A site that sets oily side chains beside histidines and charged groups poses a chemical problem: a binder must cover the nonpolar surface while making up for the water it strips from polar atoms. The target here, a HIT-like protein from Lactobacillaceae, has such a site. All structures and outcomes below are computed, and none has been measured in the laboratory.

Target sequence: MDIFDKIIAGEIPSYKVYEDEDVLAFLDISQVTPGHTLVVPKKNVDNIFDYDEDTAKKVLLKLPVIARAIKASDDKITGLNIQSNNGPSAGQTVIHSHWHLIPRYDDDNLNSVLAPTIDNSAHFSSEQYQAIADSIASQF

Starting minibinder, 85 residues: GISPAMARAVRRLLAEVERVLRSFKQITRDERTFLHLFATFARHTLAKAETEETTEEERERADRETEEIAREFRDLARKVRERNQ

In silico complex, binder last:
């Protein structure tokens, strides 16, 4: 039983935003921006690599519903970032799938922090792009 | 509730987690989220230990469950500290 399981069970307090049979959504205490929300499946699934079709339907279909509620809660919200970290190299810290929904505001000046840019296109040939694409396509 | 020995350990770890959250710039979003979740868990657990009478068996169970969580977050706090040195 991980810390998300305890929150879902009500054993630890949280600022709940939305709950149904499949997901719990509650505020992330850090509040990268006001309204920063975590959406957590009640089923303990590690991350996106372990989503079967049923889990994907139950969880991913709720993201637009919750995102629209966040946007509607404050007319100053003009955008939203959705982030999920899947695996240790991606920064997944607790092995229980969770989704960050981070509201964005005009002039919040967070692009350099939330979405730093790296452009490696100069280091790739057409043949390298094709090889990468083929390698991924062959896994279906 | 947890035992007095476990409560002392949880208090020490909570203080370290709060220091990490306050002090370090190179902390990922997930790390910040989970260190805050631990802080919430720790405060709630300590409050229960001050107000609830429990059987010895319940205390032993609470200690084991709390130590499992604390170990994970102790490792997380250490990783963050090492990255910021």
């Amino acid at each position: 039983m991980d810390i998300f399981d305890k929150i879902i069970a009500g054993e630890i307090p949280s600022y709940k935003v939305y709950e149904d049979e499949d997901v719990l959504a509650f505020l992330d205490i850090s509040q990268v921006t006001p309204g920063h929300t975590l959406v957590v499946p009640k089923k303990n699934v590690d991350n996106i690599f372990d989503y079967d079709e049923d889990t994907a339907k139950k969880v991913l279909l709720k993201l637009p519903v919750i995102a629209r509620a966040i946007k509607a809660s404050d007319d100053k919200i003009t955008g939203l970032n959705i982030q999920s970290n899947n695996g240790p190299s991606a920064g997944q810290t607790v092995i229980h799938s969770h989704w960050h929904l981070i509201p964005r505001y005009d002039d919040d000046n967070l692009n350099s922090v939330l979405a730093p840019t790296i452009d490696n296109s100069a280091h790739f040939s057409s043949e390298q792009y094709q090889a990468i694409a083929d390698s991924i396509a062959s896994q279906f | 509730g947890i035992s007095p020995a476990m409560a002392r350990a949880v208090r020490r770890l909570l203080a370290e987690v709060e220091r990490v959250l306050r002090s370090f710039k190179q902390i990922t979003r997930d790390e910040r989220t989970f260190l805050h979740l631990f802080a919430t868990f720790a405060r709630h657990t300590l409050a229960k230990a001050e107000t609830e009478e429990t059987t010895e068996e319940e205390r032993e169970r609470a200690d084991r469950e709390t130590e499992e969580i604390a170990r994970e977050f102790r490792d997380l706090a250490r990783k963050v500290r090492e990255r910021n040195q």

The binder meets the target mainly through helix 2, with further contacts from helix 3. Each mutant is made from the best design so far and compared with it.

## Mutant 1

Q: Can the R29Q, D30E, E68Q mutant out-bind the starting design?

A: Yes, it is predicted to, and all three changes carry forward. On helix 2, Gln29 hydrogen-bonds to target Ser30, whereas Arg29 reached target Gln83. The longer Glu30 keeps the aspartate's hydrogen bonds to target Asn85, His98 and His100 but loses the one to the Thr93 backbone. Binder position 68, on helix 3, makes no lasting contact. No single change can be credited.

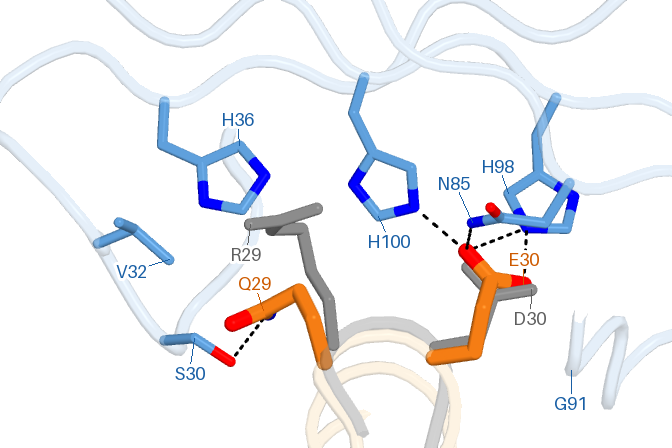
D30E and R29Q near target Ser30, Asn85, His98 and His100, with old side chains gray, new ones orange and target residues blue. Throughout, dashed lines are the polar contacts of just the one model drawn; the text goes by what most predictions agree on, which may be fewer bonds.

## Mutant 2

Q: Should T33K be considered a gain-of-binding change?

A: No, predicted binding falls sharply. Binder Thr33, on helix 2, hydrogen-bonds to target Asp28 and rests against His100. Lysine might seem a natural partner for aspartate, but the mutant has no reliably modelled placement. The space is probably too tight for it.

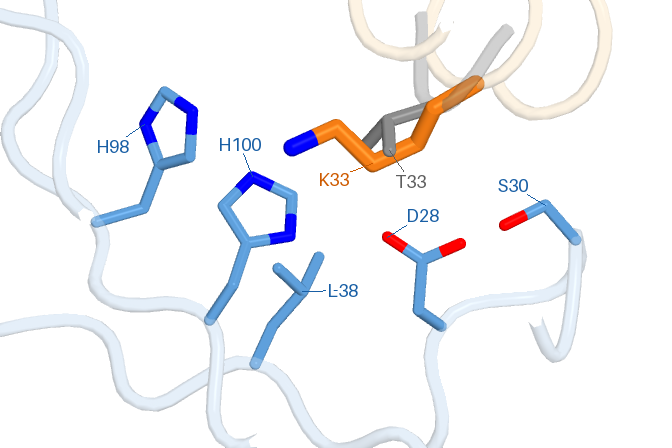
T33K beside target Asp28, Leu38 and His100.

## Mutant 3

Q: Could E30N boost affinity for the target?

A: No, it is expected to reduce binding. Binder Asn30 still hydrogen-bonds to target His98 and His100, but trades the bond to Asn85 for one to the Gly91 backbone. A short, neutral amide likely suits this polar cluster less well than glutamate does.

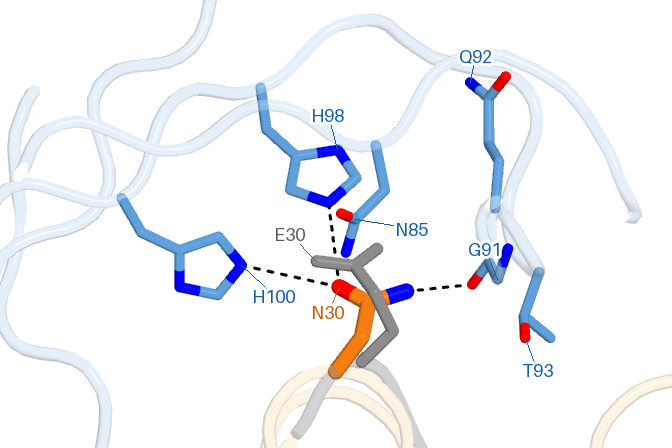
E30N among target Asn85, Gly91, His98 and His100.

## Mutant 4

Q: Can the L37M, T54S, L76V mutant out-bind the best design so far?

A: No, the prediction is about a tie, and the changes are dropped. Met37 on helix 2 adds target Ile7 to leucine's contacts with Ile3 and Phe4, while the shorter Val76 on helix 3 nearly loses target Thr93. These effects may cancel. Binder loop position 54 has no regular partner.

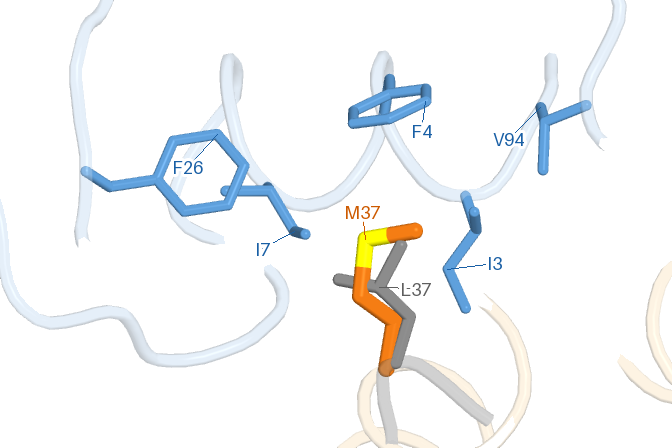
L37M near target Ile3, Phe4 and Ile7.

## Mutant 5

Q: Do Q29N, E30R, F38V and F41L add up to a gain in binding?

A: No, a large loss is predicted, with no convincing bound structure. Arginine puts a bulky cation where binder Glu30 bonded to the target histidines, a plausible cause. Yet the other helix 2 changes shorten Gln29, which bonded to target Ser30, and remove rings that grazed target Ile3 (binder Phe38) and covered target Lys6 and Ile12 (binder Phe41).

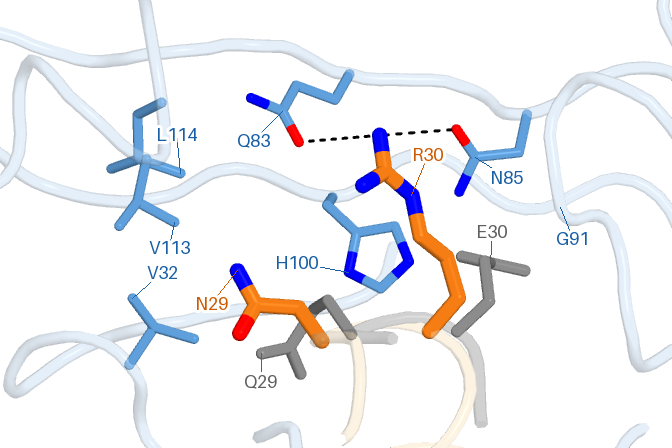
E30R and Q29N near target Val32, Asn85 and His100.

## Mutant 6

Q: Could F24G, E30D, L37Q and A39V strengthen binding?

A: No, modelled binding is much weaker. Binder Asp30 keeps glutamate's hydrogen-bond partners, but Gln37 loses target Phe4 and sets a polar amide against target Ile3 and Ile7, probably a poor match. Binder positions 24 (loop) and 39 (helix 2) lack stable contacts, though they could affect folding.

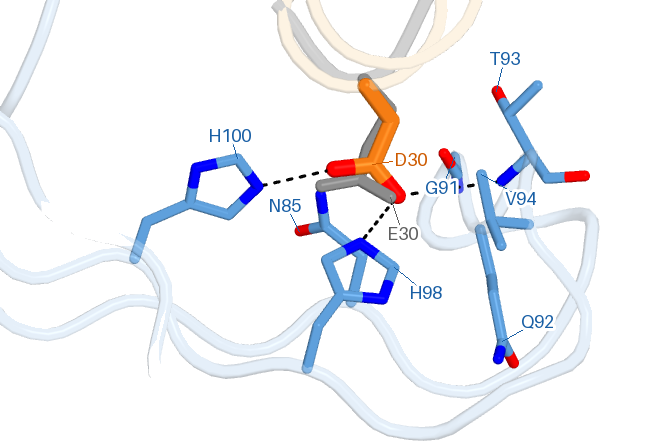
E30D among target Asn85, Thr93, His98 and His100.

## Mutant 7

Q: Can a mutant with E30L, T33R, T40Y and E65D bind more tightly?

A: No, it falls far short in the prediction, and its placement is uncertain. Leucine cannot make binder Glu30's hydrogen bonds, and arginine may overfill Thr33's space. The other changes enlarge the residue against target Pro13 and shorten the helix 3 acid paired with target Lys6, so the blame may be shared.

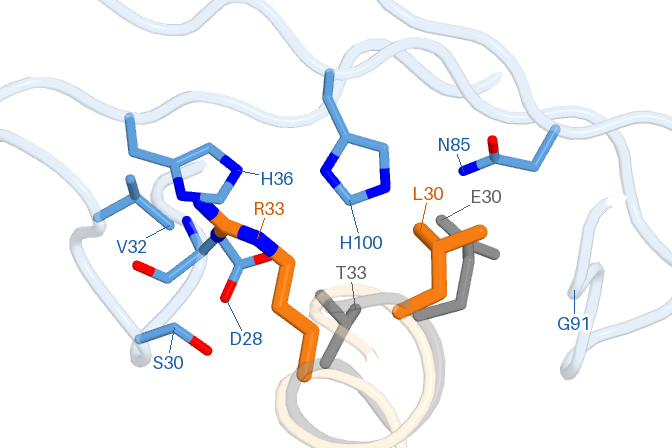
E30L and T33R overlaid on the earlier design's pose, near target Asp28, Asn85 and His100.

## Mutant 8

Q: Should E30H, L37M, H44F and E65Q together count as a gain?

A: No, computed binding drops steeply, and no dependable complex emerges. The binder loses Glu30's carboxylate, the hydrogen bond from His44 on helix 2 to the target Glu11 backbone, and Glu65's salt bridge to target Lys6. Any of these could matter.

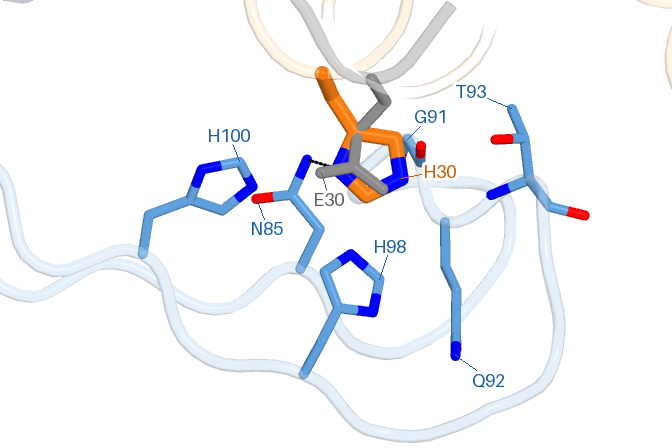
E30H beside target Asn85, His98 and His100.

## Mutant 9

Q: Could F24Y, L37M, A39I and E72L raise affinity?

A: Yes, predicted binding improves, and all four are kept. Binder Met37 extends beyond target Ile3 and Phe4 to Ile7 and Phe26. On helix 3, Leu72 meets target Val94, where glutamate had no lasting contact. Binder positions 24 and 39 still have none. Wider nonpolar coverage may explain the gain, although no change is isolated.

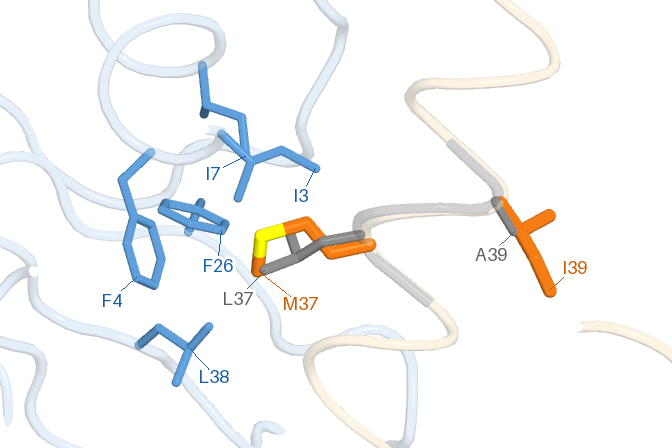
L37M and A39I with target Ile3, Phe4, Ile7 and Phe26.

## Mutant 10

Q: Can the E65V mutant out-bind the best design so far?

A: No, it is predicted to fall short. Binder Val65 still touches target Lys6 but cannot form glutamate's salt bridge. That pairing seems to outweigh any repulsion between binder Glu65 and nearby target Glu11.

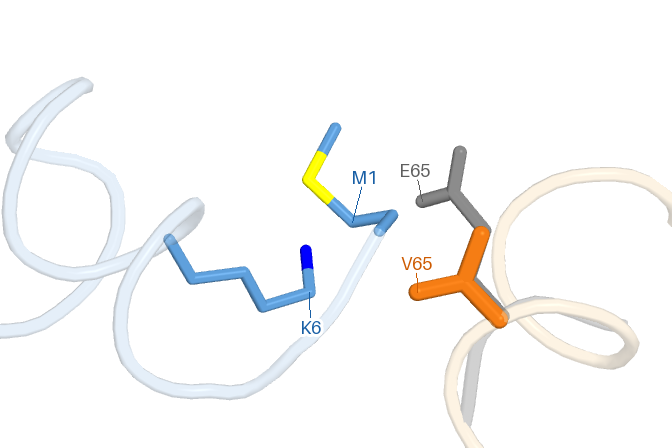
E65V beside target Met1 and Lys6.

## Mutant 11

Q: Should V17A be considered a gain-of-binding change?

A: Yes, it gains predicted binding and is retained. Neither side chain at this helix 1 position makes a stable target contact. Elsewhere, binder Glu30 gains contact with target Gly91, binder Phe34 loses target Phe4 and His98, and binder Met37 loses target Phe26. These shifts do not explain the improvement.

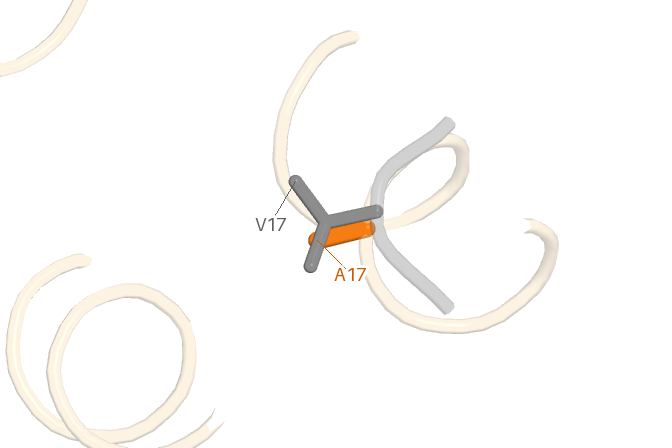
V17A, with no target residue close enough to draw.

## Mutant 12

Q: Could E31K, T33G and F34H boost binding?

A: No, a large reduction is expected. Glycine removes binder Thr33's hydrogen bond to target Asp28 and its fit against Leu38 and His100, a likely cost. Also on helix 2, His34 adds a hydrogen bond to target His98, Gln29 loses its bond to target Ser30, and position 31 still only brushes target Thr93.

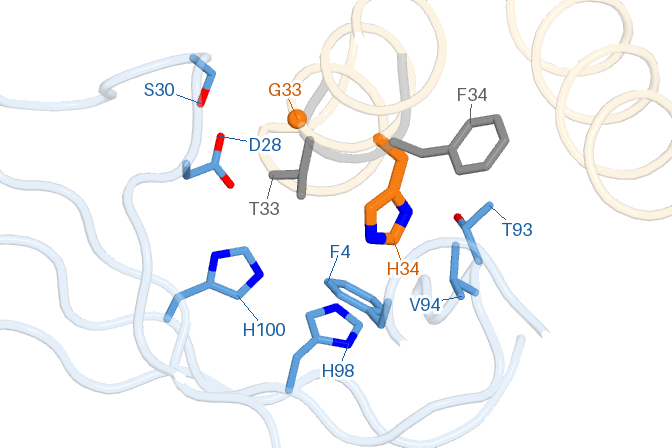
F34H and T33G near target Asp28, Thr93, Val94 and His98.

## Mutant 13

Q: Can the E30D, E31L, L72F mutant bind more strongly?

A: No, it falls short in the model. Binder Asp30, the Leu31 backbone and Phe72 all engage target Thr93. However, Asp30 no longer nestles against target Asn85 and Gly91, and binder His44 loses target Ile12. The shorter acid may fit less well, but the contacts give no clear verdict.

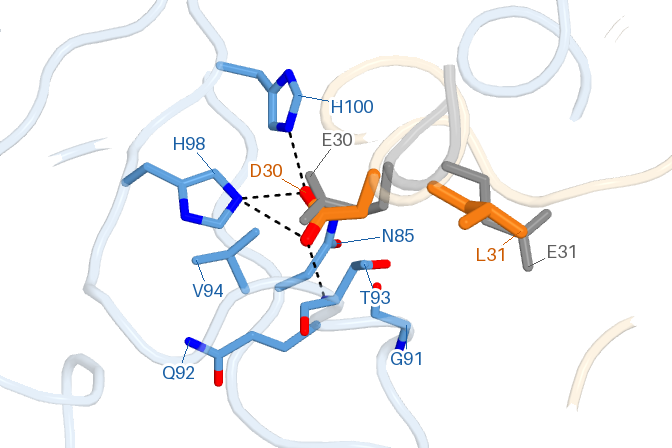
E30D and E31L near target Asn85, Thr93, His98 and His100.

## Mutant 14

Q: Is E30M with E31D, R32Q and E65M a gain-of-binding mutant?

A: No, it loses heavily in predicted binding and cannot be placed reliably. Methionines replace the binder acids that engaged the target histidines and Lys6. This probably matters more than the changes at binder positions 31 and 32, which only skimmed the target.

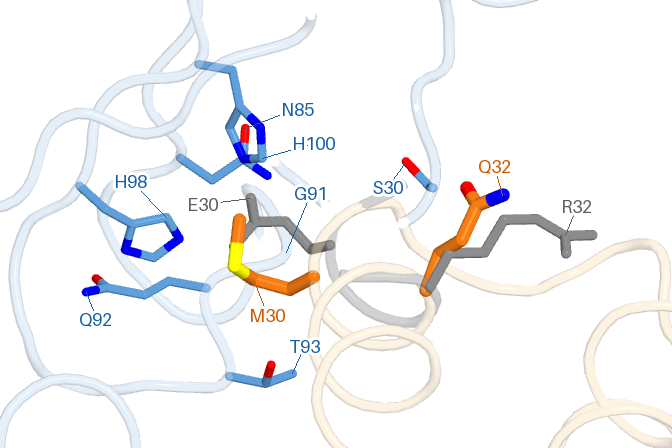
E30M and R32Q near target Ser30, Asn85, His98 and His100.

## Mutant 15

Q: Could E31D, H36Q and I69L improve affinity?

A: No, computed binding is far weaker. His36 on helix 2 lay against target Ile29 and Ser30, Ile69 on helix 3 met target Ile3 and Lys6, and binder Glu31 was marginal. The changes look mild, and without a trustworthy bound structure the cause stays unclear.

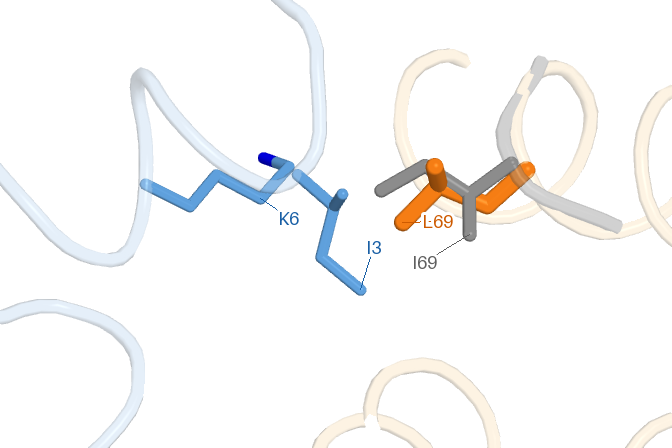
I69L beside target Ile3 and Lys6.

## Mutant 16

Q: Can the T54S mutant out-bind the best design so far?

A: No, predicted binding stays about level, and the change is not kept. Neither threonine nor serine in this binder loop holds on to the target. Binder Phe34 picks up target Ile3, with no evident benefit.

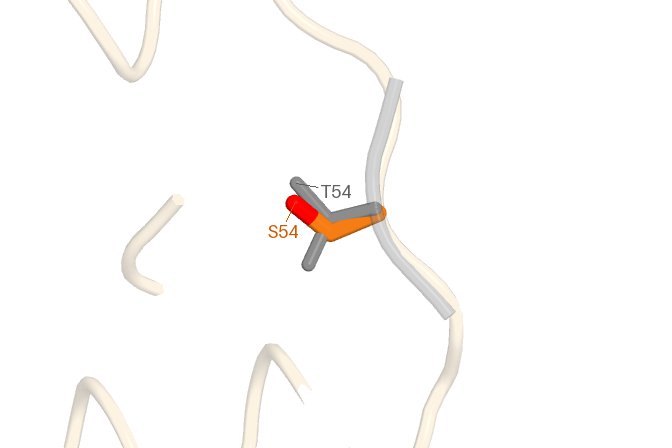
T54S, with no target residue near enough to show.

## Mutant 17

Q: Should Y24G, E30D, M37L and L72R together count as a gain?

A: No, the mutant is predicted to lose binding. Binder Leu37 gives up target Ile7, and binder Arg72 leaves target Val94. Binder Asp30 again bonds to the target Thr93 backbone, while position 24 stays uninvolved. Reduced nonpolar contact and the shorter acid may both contribute.

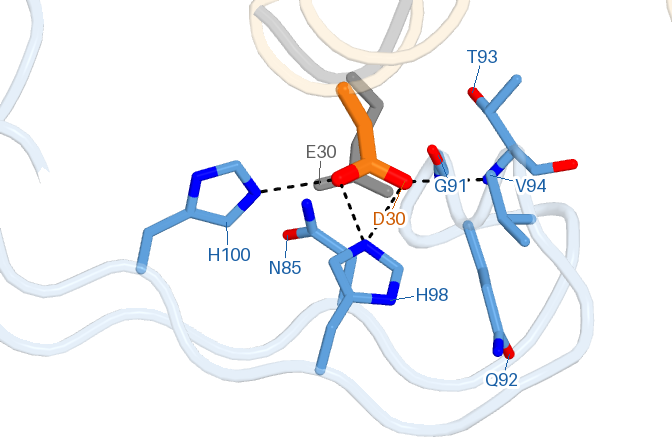
E30D with target Asn85, Thr93, His98 and His100.

## Mutant 18

Q: Could T33A boost affinity?

A: No, it greatly reduces predicted binding and leaves the complex poorly defined. Alanine lacks the hydroxyl that bonded to target Asp28 and offers less surface to Leu38 and His100. Since lysine also fares badly, this spot appears to need both threonine's size and its chemistry.

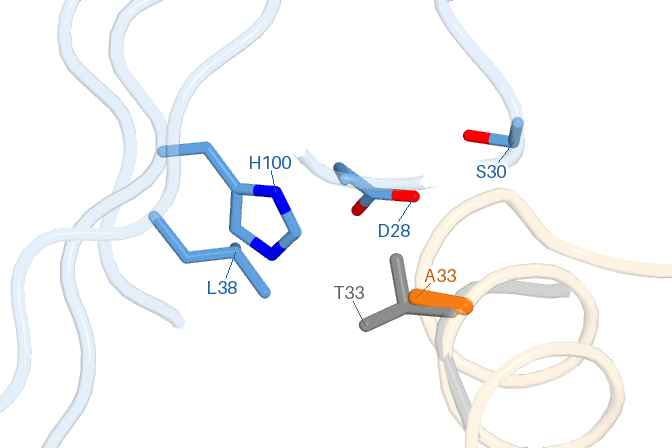
T33A overlaid on the earlier design's pose, near target Asp28, Leu38 and His100.

## What the predictions favor

The best design overall is mutant 11, carrying V17A, F24Y, R29Q, D30E, L37M, A39I, E68Q and E72L. It is predicted to bind far better than the start, with a confidently modelled interface.

Final sequence: GISPAMARAVRRLLAEAERVLRSYKQITQEERTFLHMFITFARHTLAKAETEETTEEERERADRETEQIARLFRDLARKVRERNQ

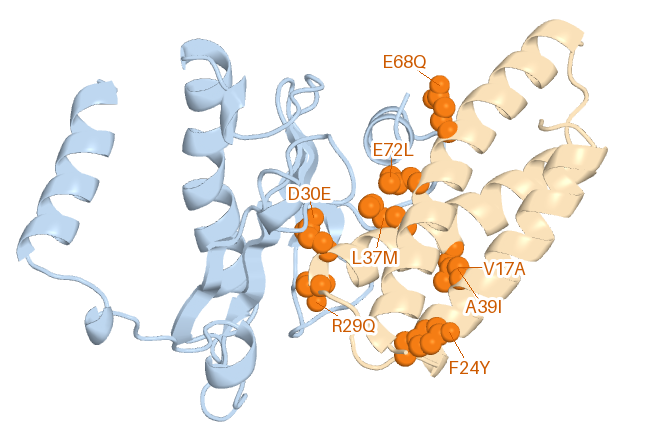
The final complex, with the target pale blue, the binder pale orange and side chains that differ from the start as orange spheres.

The predictions favor three polar anchors on the binder, each supported by single changes: glutamate at 30 for target Asn85, His98 and His100, threonine at 33 for target Asp28, and glutamate at 65 for target Lys6. Binder Gln29 and His44 add hydrogen bonds, and binder His36 lies against target Ile29 and Ser30.

Around these, the favored design uses nonpolar side chains, though their individual worth is untested. Binder Met37, Phe41 and Ile69 cover the target patch around Ile3, while binder Phe34 and Leu72 meet target Val94.

The predictions argue against removing the acids at binder positions 30 and 65, and against enlarging or shrinking Thr33. Less firmly, because the evidence comes from combined changes, they disfavor aspartate at 30 and polar side chains at 37 and 72.